User: Which surface of the DUF2059 domain-containing protein from Amorphus does this 74-residue minibinder cover?

Target: MLCSKWCRIPGAAVAVMLAFAAAPEVHAQSQNSAQQDEDNFSPEHLRAARRTVEAAQVAQSFDEILPTIAEQTQTLFTRSYPSLTAQIEETTTQVAIEMAQRRPQLDMTVEKIWARRFTIEELNQIADFYETPTGEKLAELGPSISALSIGASKQWADAISTEMVEEVRQRLRAQGLPL

Starting binder: DDDDDDDDDDDEVLERIIKYVKYAVKLLFKFIKRIIKKDKDDDDGDDDVYKKIIKLIDIALKQIPEYILDQLNQ

Model: Its two helices cover a helical surface where the target's nonpolar L66, P67, A96, I97 and A100 lie among acidic residues, including D63, E64, E71, E89 and E90. Every structure and binding outcome here is computed, with nothing measured.

User: What does F31Y/L56M do to the binder?

Model: It is predicted to impair binding. F31 rests against target P67, A70, T93, A96 and I97, and L56 against T93 and I97. The variant cannot be placed reliably. A hydroxyl may suit this largely nonpolar patch poorly, but neither mutation is isolated.

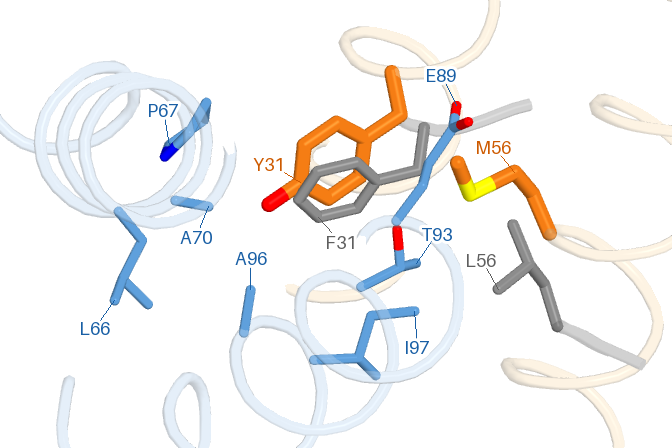
F31Y/L56M near target P67, T93 and I97, with old side chains gray, new ones orange and target residues blue. Each close-up shows one of several predicted models, with close polar atoms joined by dashes; the discussion ignores those that don't recur across predictions.

User: And E12L/E15R/R16K, early in helix 1?

Model: Predicted binding is greatly reduced. E12 and E15 originally form salt bridges with target R50, and R16 with target E111. No dependable pose emerges. Removing both acids and adding a positive charge near R50 could be responsible.

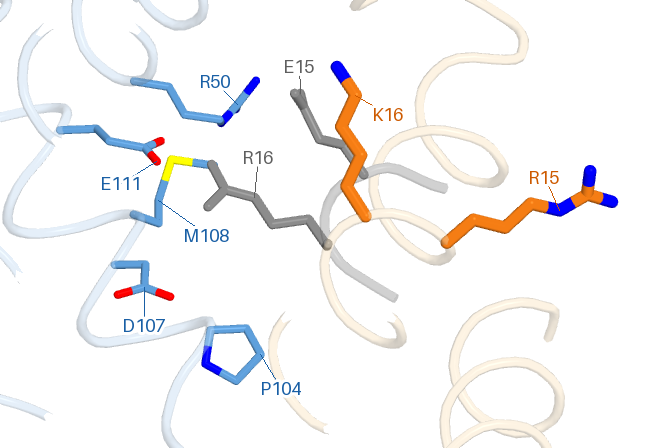
E15R/R16K overlaid on the earlier pose, near target R50, M108 and E111.

User: What about K30L/Q63E?

Model: The modelled interface improves, making this the incumbent. On helix 1, L30 gives up lysine's salt bridge to target E64 but lies against D63, E64 and P67. On helix 2, binder position 63 shifts from target E98 to Q94 and I97. Better packing may explain the gain, though the credit cannot be divided.

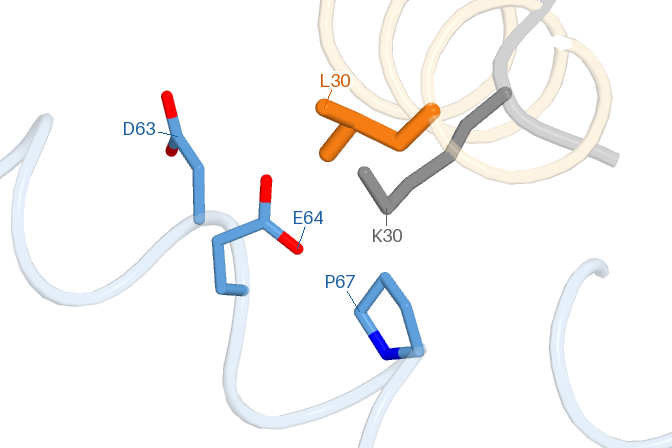
K30L beside target D63, E64 and P67.

User: How does Y20F/L30N/Y67N fare?

Model: It comes out far behind in the prediction, with no trustworthy placement. Phenylalanine lacks the hydroxyl that Y20 offers the backbone of target I97. The small, polar asparagines may also sacrifice L30's packing and Y67's contact with target Q101.

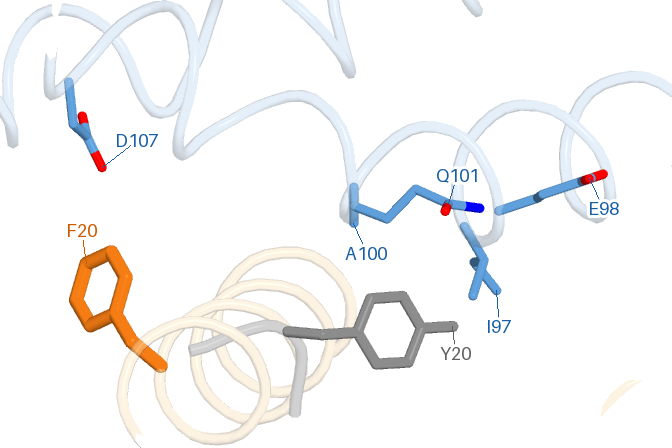
Y20F overlaid on the earlier pose, near target I97, A100 and Q101.

User: And Y23F/L27A/R34K, along helix 1?

Model: This is expected to be a much weaker binder. In the incumbent, Y23 hydrogen-bonds to target D63's backbone, L27 covers target L66, P67 and A100, and R34 engages target E64, T68 and E71. The new pose is uncertain, but losing a hydroxyl, nonpolar bulk and arginine's branched bonding group could each matter.

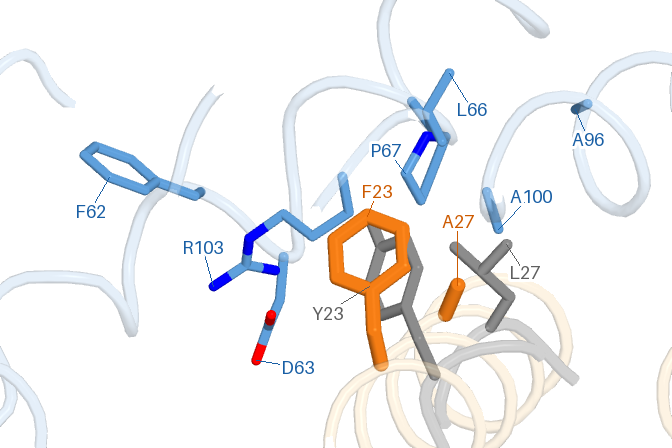
Y23F/L27A among target D63, L66, P67 and A100.

User: What happens with L30I/R34Q/Y67E?

Model: The modelled interface deteriorates sharply, leaving no convincing pose. Glutamine cannot keep R34's salt bridges, isoleucine reshapes the side chain facing target P67, and glutamate replaces the ring against target Q101. Any of these could contribute.

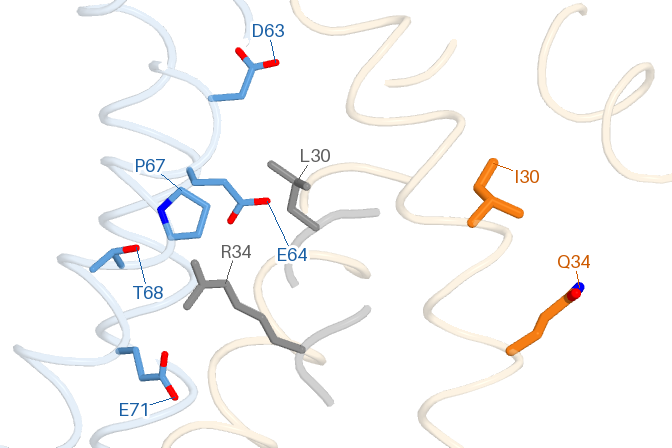
L30I/R34Q overlaid on the earlier pose, near target E64, P67 and E71.

User: What about Y23K?

Model: Predicted binding falls steeply. Besides its hydrogen bond, Y23 fits against target D63, A100 and R103. The variant's contacts are unresolved, but lysine probably fills that space poorly and may be repelled by R103.

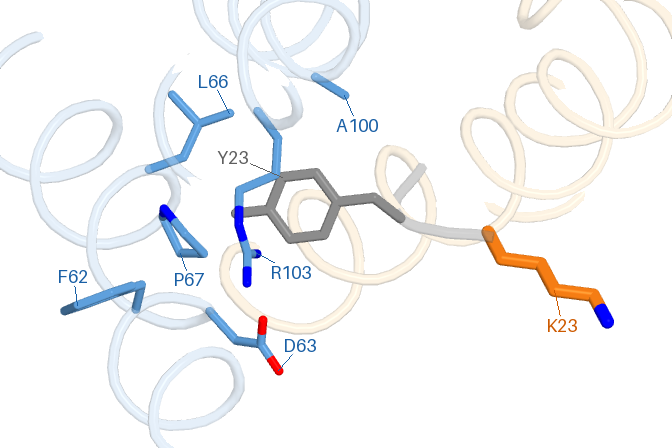
Y23K overlaid on the earlier pose, near target D63, A100 and R103.

User: And L30N by itself?

Model: It is predicted to impair binding severely, and the binder finds no reliable position. Both leucine and the original lysine offer a hydrocarbon stretch to target P67, which the short, polar asparagine presumably cannot match.

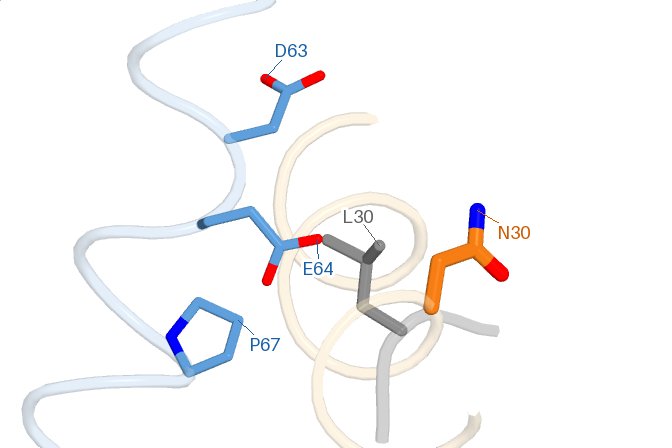
L30N overlaid on the earlier pose, beside target D63, E64 and P67.

User: How does K26Y/R34S compare?

Model: It comes out far behind in the prediction. K26 pairs with target D63, and R34 with target E64 and E71. No clear pose remains, plausibly because both positive charges facing this acidic stretch are gone.

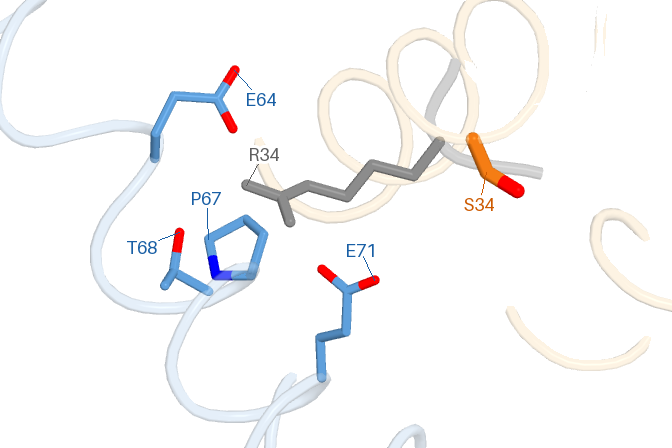
R34S overlaid on the earlier pose, near target E64, T68 and E71.

User: What does K19T/F31L/L56K do?

Model: Predicted binding is improved, and all three mutations are carried forward. Binder position 19 still only grazes target P104. L31 keeps target P67 but loses A70 and A96, while K56 hydrogen-bonds to target T93, which leucine merely brushes in the preceding design. Binder Y23 also switches its hydrogen bond from target D63 to D107. The new polar contacts may outweigh the lost packing, but no mutation can be singled out.

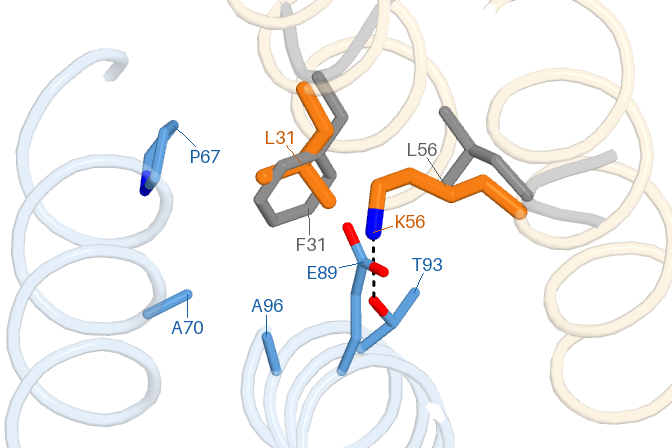
F31L/L56K near target P67, A70, T93 and A96.

User: And E63W, on helix 2?

Model: Predicted binding is essentially unchanged, so E63 stays. Tryptophan still touches target Q94 but loses the hydrogen bond to it and the contact with I97. Relief of repulsion from target E98 may compensate.

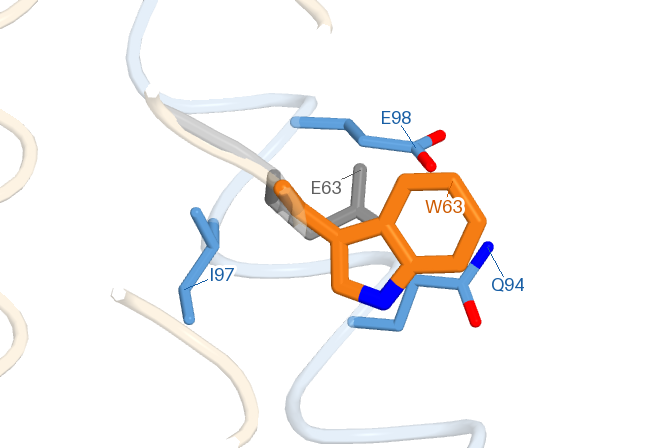
E63W beside target Q94, I97 and E98.

User: What about A60E, on the same helix?

Model: The variant is expected to bind far more weakly. A60 just reaches target I97, and glutamate yields no credible pose. A larger, charged side chain probably fits badly beside that nonpolar residue.

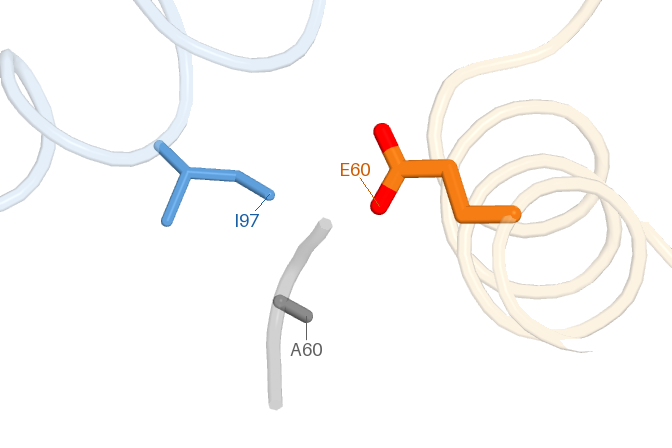
A60E overlaid on the earlier pose, beside target I97.

User: How does E66K fare?

Model: It comes out ahead in the prediction and becomes the incumbent. Neither side chain at this helix 2 position touches the target consistently, so contacts do not explain the gain. A less negative binder might suit the acidic surface.

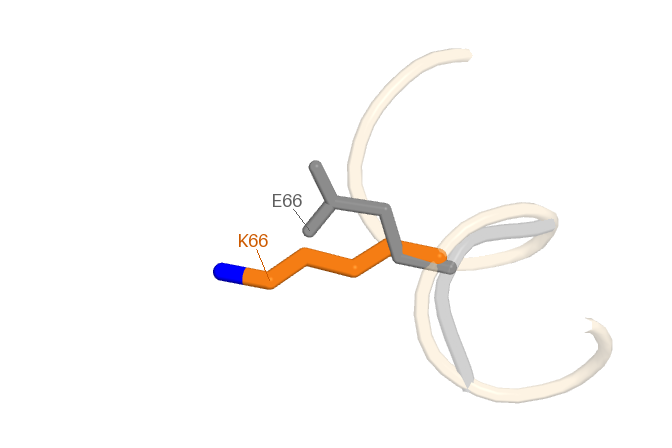
E66K, with no target residue close enough to draw.

User: And K55R?

Model: Predicted binding holds about level, and K55 stays. Both side chains lean on target E90 and form a salt bridge with it, so they appear interchangeable.

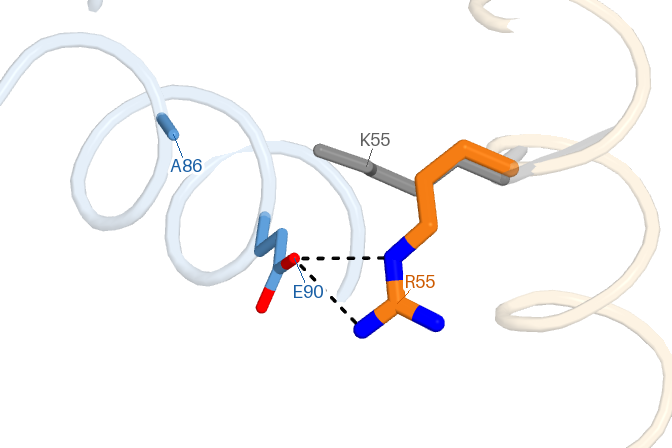
K55R near target A86 and E90.

User: What about K52R?

Model: It is predicted to improve binding and joins the incumbent. K52 has no persistent partner, whereas R52 reaches from helix 2 to form a salt bridge with target E89. Binder K56 gains one with E89 too. Arginine's longer reach may enable this arrangement.

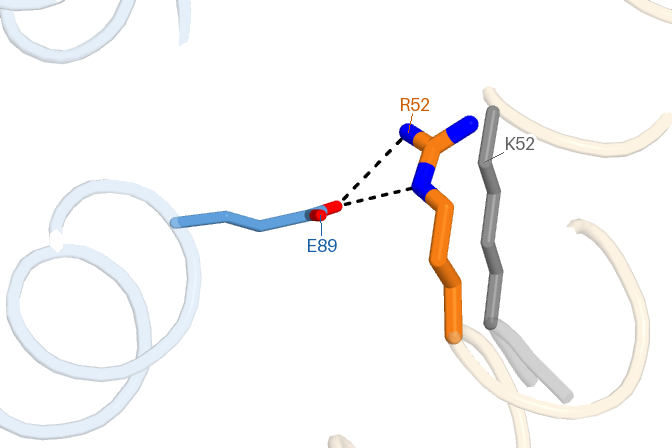
K52R beside target E89.

User: And E12K?

Model: Predicted binding is about the same, so E12 stays. Although E12 pairs with target R50 in the starting design, neither it nor lysine has a lasting contact now, which probably explains why the charge reversal is tolerated.

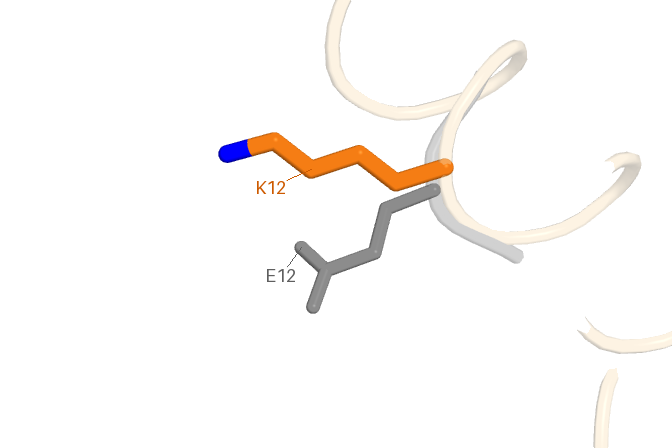
E12K, with no target residue near enough to show.

User: Which design is best overall?

Model: The one carrying K19T/K30L/F31L/K52R/L56K/Q63E/E66K. It has a confidently modelled interface and is expected to be a much stronger binder than the start.

Final binder: DDDDDDDDDDDEVLERIITYVKYAVKLLFLLIKRIIKKDKDDDDGDDDVYKRIIKKIDIALKEIPKYILDQLNQ

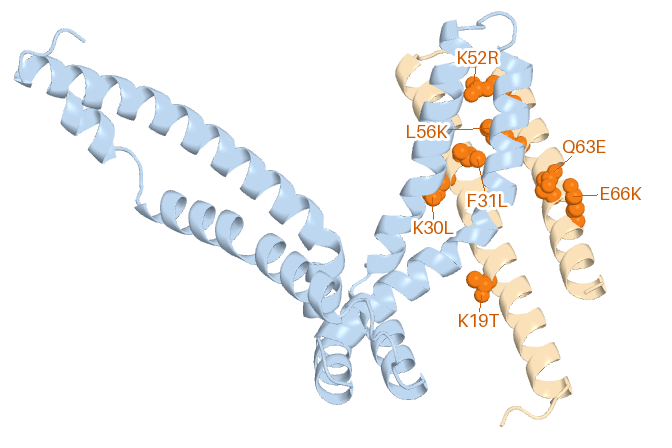
The final complex, with the target pale blue, the binder pale orange and side chains that differ from the start as orange spheres.

User: What does this target want from a binder?

Model: The predictions favor a nonpolar center flanked by positive charges. On helix 1, leucines at 27, 30 and 31 gather around target P67. Binder Y20 and Y23 add ring packing and hydrogen bonds, while K26 and R34 meet target D63, E64 and E71. Single mutations support Y23 and L30, whereas the evidence for the others comes from contacts and combined changes.

On helix 2, the predictions favor arginine at 52 and lysine at 56 facing target E89, either basic residue at 55 beside target E90, and lysine over glutamate at 66. Binder positions 12 and 63 show some tolerance. The predictions disfavor lysine at 23, asparagine at 30, glutamate at 60, and removing the positive charges at 26 and 34 together.